Mutations in a nanobody modelled against a Penicillium EthD domain-containing protein

The target was an EthD domain-containing protein from Penicillium, possibly a single domain of the full protein. Its site comprised a helical surface of charged, polar and aromatic side chains, together with neighbouring loops. The binder was a 113-residue nanobody, numbered sequentially rather than by an antibody scheme. All structures and binding effects described here were computed, not measured.

Target sequence: MNPNGLSWPTKDLHASTRNGSTWGYVIYRTTYTPHSNAAFLRIIDLLNSYMKQGLYSECVSSENSTSTDTDLTSYHEIWAQHRPIVMNHPRFDGASIDLIRPHFRCWVGQQEDQGYCTQYRMCMVIDEESLQTLLDALPPQECSDEKIIDPMRHVKVVTLLPDSDDEFDSFLGG

Starting nanobody sequence: QVQLQESGGGLVQPGGSLRLSCAASGTIIEFGTMGWYRQAPGKERELVASINYNDGTDYAESVEGRFTISRDNVKNTLYLQMNSLKPEDTAMYYCRDIYGGSWGQGTQVTVSS

Folding the sequences together gives this model.
């Protein structure tokens, strides 16, 4: 199962995107060290690369393909609505969950678009610790049908509900 | 192993055009961030153009408006269309899987009258 939160039924996501809804994570950057400026952009690209691969793999597997014809229509239609939001502003430097959660709740309350539940249920936080676990992460590769998950790599997840336990997890492999 | 094979270089007059190709294996360029770099004699290698997982592109100022990076996800091939070539574009051009770190062997572009 994909540990990055993309274990939702692909058909439900596809139906939502056909109604014009977008999907994708809201991502807060909370580290602003000089070395993090270049690393953060790379990490965002890598994270989204793995999300794209994950969607592809789920769509191919979900088609219950018993033929040589793989229908990638749902993959393309779903990905076309991928709209991650990156909260990349120095005001968040070193921000704790206690600051991020209220900001995220306010942001959700301002959205008239009814995007898929990921954007409205939880956000990701990339702090210095998370960034350090991702510095040497590699892009997705055609490792046949297996994904290599490195448990040392992680991002933090903050839920809208305040009584949730801490954040996790990482799902970037190397 | 990631393998990158460039082709399409050659000798061209100023104002001319070339299209470089990079056939990739061991990596799926649709999901990655790919780039073209160049190195003129005696100079450091520089990024010329890149394309990310979502077709977002970036160009060096010296080539913007003249060069276009693109890819064919079915053929797993990266391209660089180079128009309005100038003598300062003379260099060895390299394809790169940017975040994976792999390089191709290079293809020479020479712009000379």

In the starting model, the binder's CDR1 loop lay against target Lys52, Gln53 and Tyr56, CDR2 reached Asn48 and Trp79, and CDR3 met Arg42, Asp45 and Leu46. Each mutant was built on and compared with the baseline, the best design up to that point. All mutations were in the binder.

Mutating tyrosine 99 to glutamate in CDR3 sharply decreased predicted affinity. The tyrosine had packed against target Arg42, Asp45, Leu46 and Pro139 and hydrogen bonded to Asp45, whereas the mutant could not be placed with confidence. Glutamate probably suffered from both losing the ring and bringing a negative charge near Asp45.

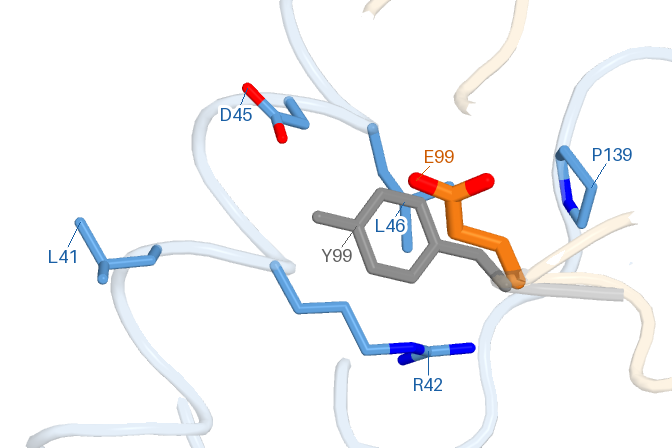
Tyrosine 99 to glutamate, overlaid on the baseline pose near target Arg42, Asp45 and Leu46, with the old side chain gray, the new one orange and target residues blue. These views use one predicted model apiece and draw its polar contacts as dashes; some don't hold up in repeat predictions, and the text doesn't count them.

Predicted affinity also decreased greatly with tyrosine 53 to leucine in CDR2, which gave no reliable pose. The tyrosine had rested on target Asp45, Asn48, Ser49 and Trp79 and hydrogen bonded to Asn48. Leucine, lacking a polar group, may have suited this partly polar patch poorly.

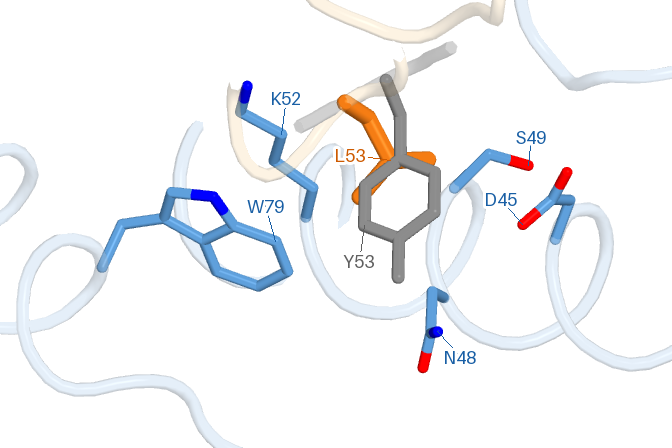
Tyrosine 53 to leucine, with target Asp45, Asn48 and Trp79.

Threonine 27 to isoleucine in CDR1 increased predicted affinity and became the baseline. Threonine had grazed target Pro140, and isoleucine grazed both Pro140 and Gln141. A larger nonpolar side chain may have helped, but such light contacts did not clearly explain the gain.

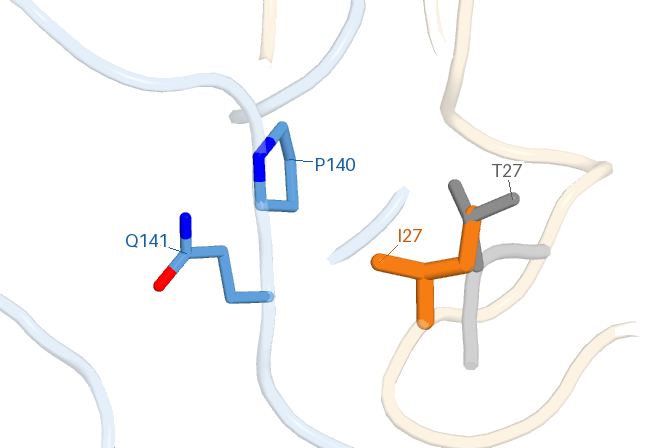
Threonine 27 to isoleucine, with target Pro140 and Gln141.

Combining isoleucine 27 to phenylalanine, tyrosine 53 to arginine and aspartate 97 to tyrosine produced a large decrease in predicted affinity. No dependable complex emerged. Positions 27 and 97 had only brushed the target loop at Pro139 to Gln141, while position 53 had made extensive contacts. An arginine there might have been repelled by target Lys52, although no mutation was isolated.

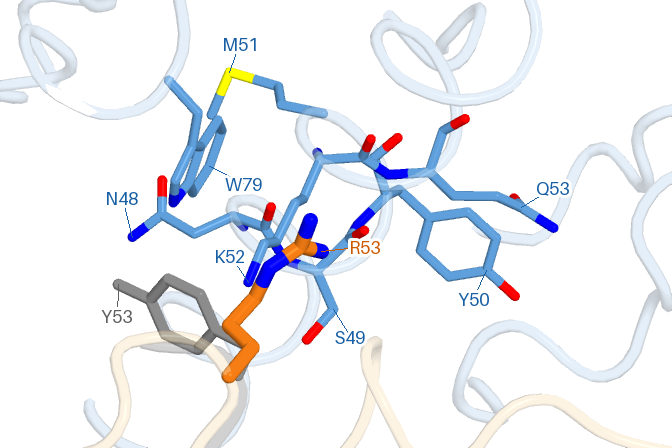
Tyrosine 53 to arginine, overlaid on the baseline pose near target Asn48, Lys52 and Trp79.

With tyrosine 99 to asparagine, predicted affinity decreased steeply and the pose became uncertain. Asparagine could in principle still hydrogen bond to target Asp45, but in this background it apparently could not make up for the ring's packing against Arg42, Asp45 and Leu46.

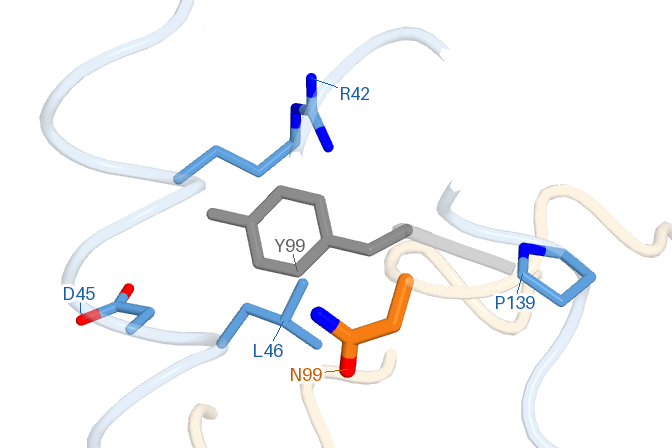
Tyrosine 99 to asparagine, with target Arg42, Asp45 and Leu46.

Tyrosine 53 to threonine, tyrosine 99 to asparagine and glycine 101 to serine together increased predicted affinity, and all were carried forward. The pose shifted. Binder Thr53 packed against target Lys52 and made backbone hydrogen bonds with Lys52 and Trp79, while Asn99 preserved the tyrosine's hydrogen bonds to Arg42 and Asp45. Ser101 hydrogen bonded to target Glu142, where glycine had made no lasting contact. Binder Ile27 and Ile28 settled against Gln141, and Phe31 left Pro140. Since asparagine alone had been unfavorable, its effect evidently depended on one or both accompanying mutations, perhaps through the altered pose.

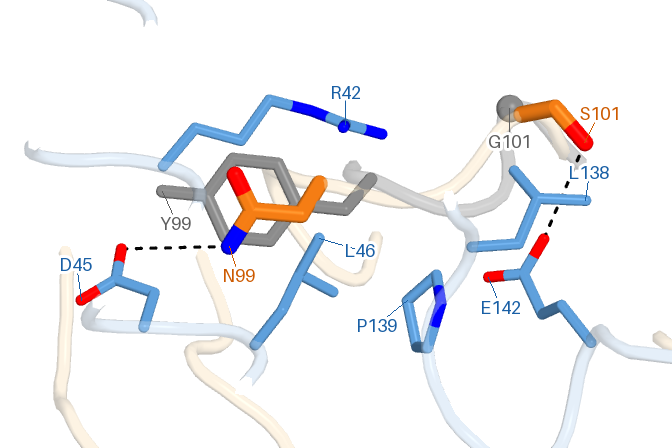
Tyrosine 99 to asparagine and glycine 101 to serine, with target Arg42, Asp45 and Glu142.

Glycine 26 to arginine in CDR1 left predicted affinity essentially unchanged and was not retained. Glycine had skimmed target Gln141, and arginine found no consistent partner. Binder Ser101 lost one hydrogen bond to Glu142 at little apparent cost.

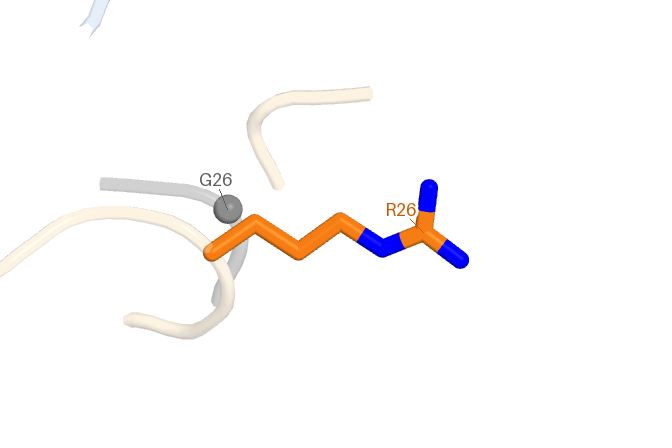
Glycine 26 to arginine, with no target residue near enough to be drawn.

A large decrease in predicted affinity followed glutamate 30 to aspartate, threonine 33 to serine and threonine 53 to phenylalanine. Binder Asp30 formed a salt bridge with target Lys52 and kept the hydrogen bond to Tyr75, but lost glutamate's packing against both. Ser33 hydrogen bonded to target Asp45 instead of packing against it. Phe53 lay against Asp45, Asn48 and Trp79 but gave up the backbone hydrogen bond to Trp79. The new contacts seemingly did not offset those lost, though the cause could not be assigned to one mutation.

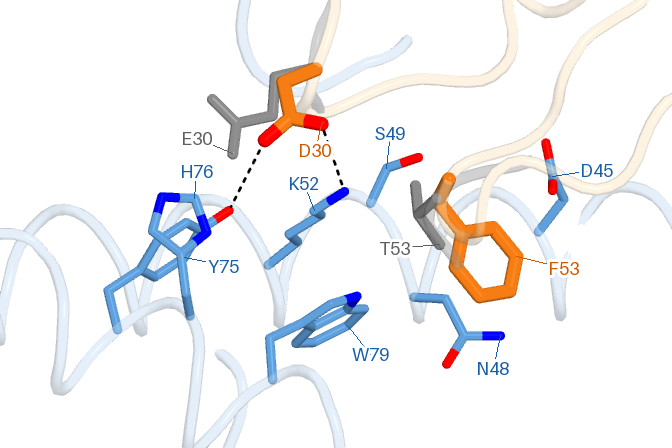
Threonine 53 to phenylalanine and glutamate 30 to aspartate, with target Lys52, Tyr75 and Trp79.

The mutant carrying phenylalanine 31 to glycine, aspartate 97 to glutamate and isoleucine 98 to valine had greatly decreased predicted affinity and no trustworthy pose. Glycine removed a CDR1 ring that had covered target Lys52, Gln53 and Tyr56. This was a plausible cause, since the CDR3 mutations were conservative, although position 97 lay against Pro139 and near the like-charged Glu142.

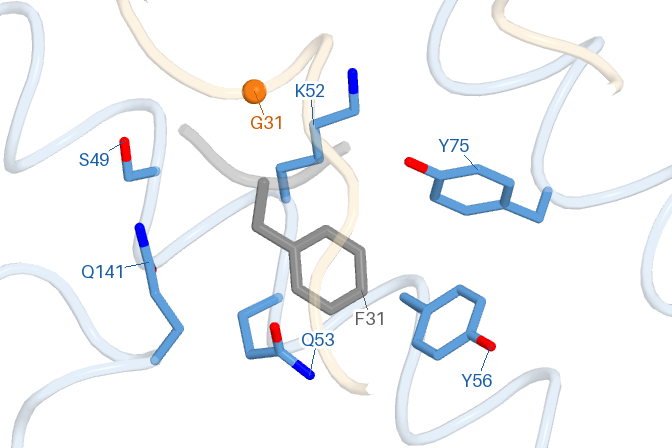
Phenylalanine 31 to glycine, with target Lys52, Gln53 and Tyr56.

Asparagine 99 to aspartate decreased predicted affinity markedly, leaving the binding mode unresolved. The two side chains are almost the same size, but aspartate cannot donate a hydrogen bond to target Asp45 and would be expected to repel it. As with glutamate, nearby Arg42 evidently did not compensate.

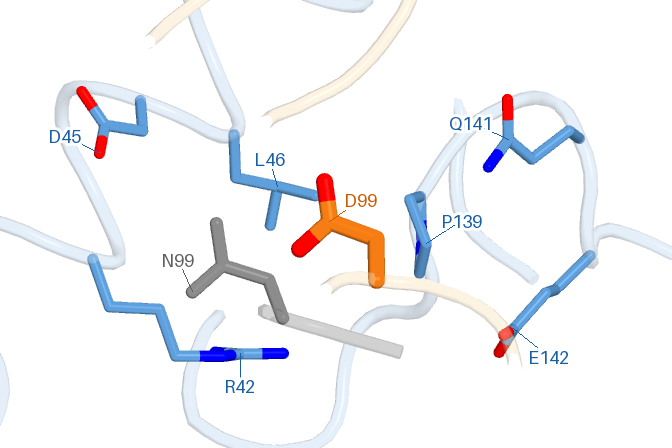
Asparagine 99 to aspartate, with target Arg42, Asp45 and Glu142.

When isoleucine 27 to leucine, asparagine 54 to leucine and glycine 100 to arginine were combined, predicted affinity decreased greatly. Binder Leu27 lost the packing against target Gln141. Leu54 exchanged hydrogen bonds to Trp79 and the His82 backbone for packing against Trp79, His82 and Pro84. Arg100 hydrogen bonded to the backbone of target Pro139 and Pro140, while binder Asn99 and Ser101 lost hydrogen bonds to Asp45 and Glu142, respectively. The bulky arginine may have displaced its CDR3 neighbours, but it was not tested alone.

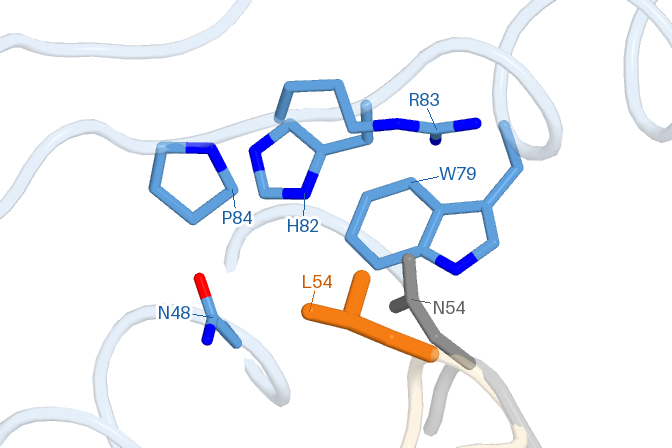
Asparagine 54 to leucine, with target Trp79, His82 and Pro84.

Phenylalanine 31 to valine, threonine 53 to phenylalanine and glycine 56 to arginine jointly caused a steep decrease in predicted affinity, with no convincing complex. Valine was probably too short to span target Lys52, Gln53 and Tyr56. However, the ring at position 53 might also have disturbed the fit near Trp79. Binder position 56 had made no regular target contact.

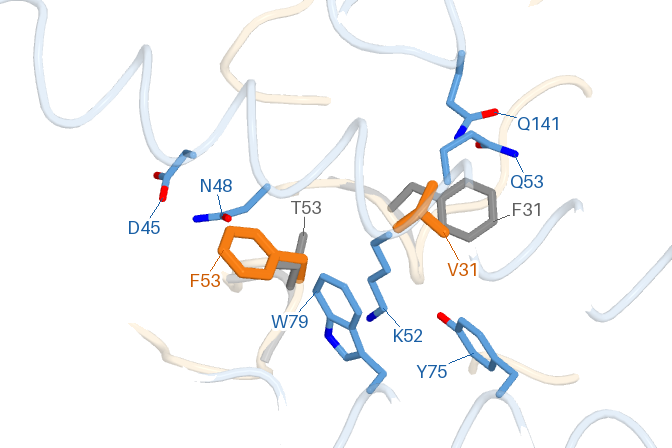
Phenylalanine 31 to valine and threonine 53 to phenylalanine, with target Lys52, Gln53 and Trp79.

Predicted affinity decreased sharply for isoleucine 27 to lysine, phenylalanine 31 to leucine and serine 101 to glycine. The mutant could not be positioned reliably. It altered the side chains packing against target Gln141 and Tyr56 and removed the hydroxyl directed at Glu142, so several losses could have contributed.

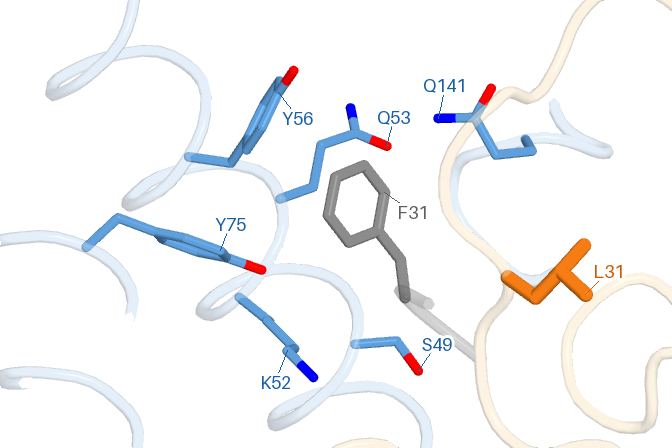
Phenylalanine 31 to leucine, overlaid on the baseline pose near target Lys52, Gln53 and Tyr56.

Glycine 32 to alanine, asparagine 54 to isoleucine and serine 102 to aspartate gave a large decrease in predicted affinity and an uncertain pose. Isoleucine could not reproduce asparagine's side-chain hydrogen bonding near target Trp79 and His82. Alanine may also have crowded target Ser49, and aspartate may have been repelled by Glu142. These possibilities were not separated.

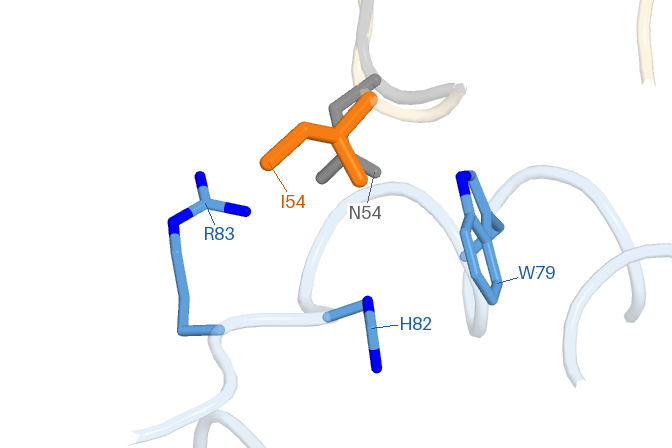
Asparagine 54 to isoleucine, with target Trp79 and His82.

Predicted affinity increased with isoleucine 27 to arginine, asparagine 54 to leucine and aspartate 58 to lysine, and this mutant became the baseline. Binder Arg27 reached target Tyr56, packing against it and hydrogen bonding to it, and made a backbone hydrogen bond with Gln141. Leu54 again traded hydrogen bonds for packing against target Trp79, His82 and Pro84, whose rings suit a nonpolar partner. Binder Thr53 also packed against Trp79 but lost its backbone hydrogen bond to Lys52. Position 58 made no persistent contact before or after. No single mutation could be credited, but Leu54 was evidently compatible with a gain.

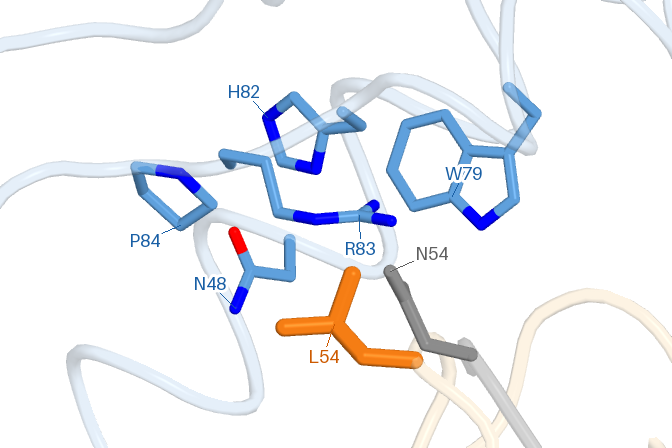
Asparagine 54 to leucine, with target Asn48, Trp79, His82 and Pro84.

Introducing glutamate 30 to aspartate, phenylalanine 31 to leucine and threonine 33 to tyrosine greatly decreased predicted affinity. No reliable pose was obtained. These CDR1 mutations shortened the side chain meeting target Tyr75, removed the ring against Tyr56 and added bulk beside Asp45, any of which could have spoiled the fit.

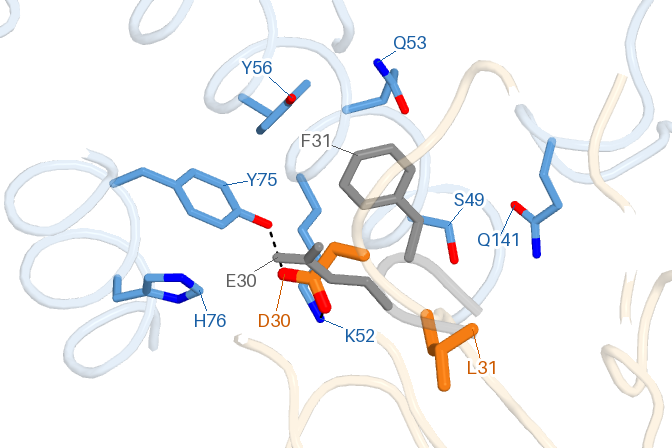
Phenylalanine 31 to leucine and glutamate 30 to aspartate, with target Lys52, Tyr56 and Tyr75.

Leucine 54 to lysine alone brought a large decrease in predicted affinity, and the complex was no longer well defined. The patch formed by target Trp79, His82 and Pro84 had accommodated both neutral asparagine and leucine, which suggested that it tolerated a long, charged side chain poorly.

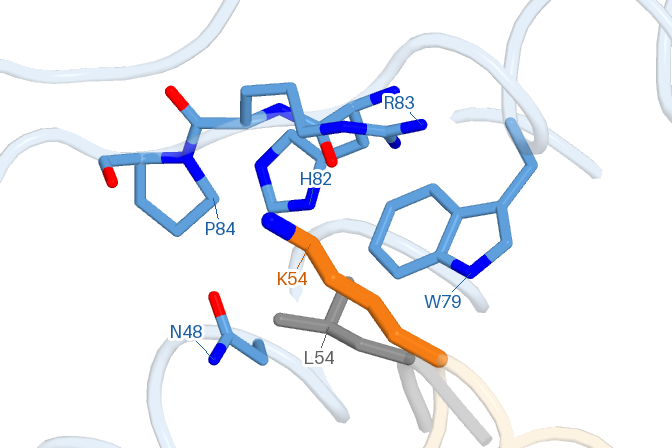
Leucine 54 to lysine, overlaid on the baseline pose near target Trp79, His82 and Pro84.

Threonine 33 to lysine decreased predicted affinity, so the baseline was kept. Lysine retained the packing against target Asp45 and added a salt bridge to it, while binder Ile28 and Ser101 regained contacts with Gln141 and Glu142, respectively. The contacts did not explain the decrease.

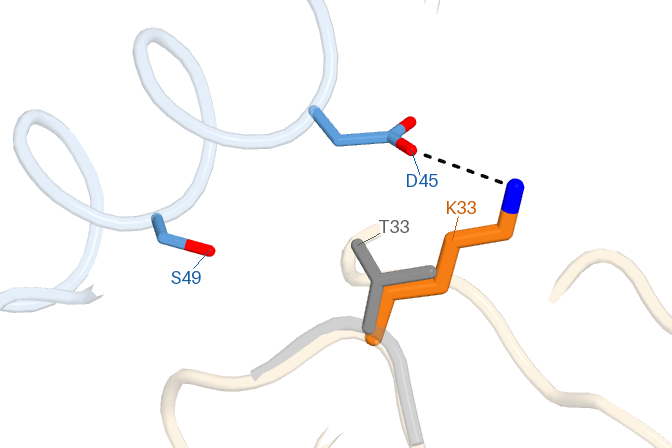
Threonine 33 to lysine, with target Asp45 and Ser49.

The best design overall carried Arg27, Thr53, Leu54, Lys58, Asn99 and Ser101. Its predicted affinity was greatly increased over the starting nanobody, and its interface was modelled with confidence.

Final nanobody sequence: QVQLQESGGGLVQPGGSLRLSCAASGRIIEFGTMGWYRQAPGKERELVASINTLDGTKYAESVEGRFTISRDNVKNTLYLQMNSLKPEDTAMYYCRDINGSSWGQGTQVTVSS

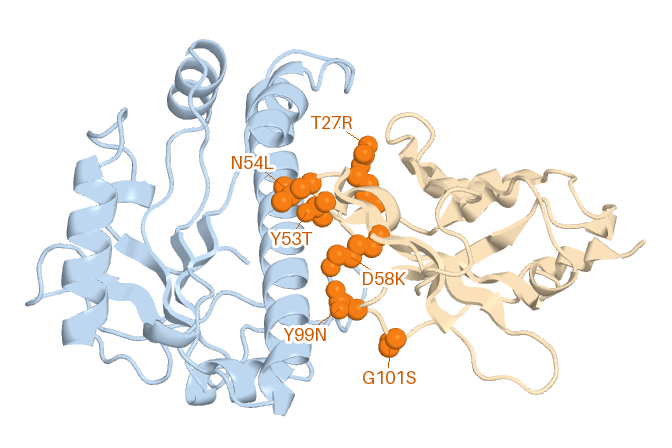
The whole final complex, with the target pale blue, the binder pale orange and side chains differing from the start as orange spheres.

Taken together, the predictions favored a binder with phenylalanine at position 31 against target Lys52, Gln53 and Tyr56, flanked by Glu30 bonding to Tyr75 and Arg27 reaching Tyr56. Every replacement at positions 30 and 31 lowered predicted affinity, though always alongside other mutations. In CDR2, the preferred arrangement was a small, polar threonine at 53 and a nonpolar leucine at 54 against target Trp79, the latter also covering His82 and Pro84. In CDR3, position 99 favored a neutral hydrogen bond donor for target Asp45, either tyrosine or, when accompanied by Thr53 and Ser101, asparagine. Ser101 supplied a link to Glu142. The predictions argued against acidic residues at binder position 99, lysine at 54, and replacing Thr33 with lysine, even though that created a salt bridge.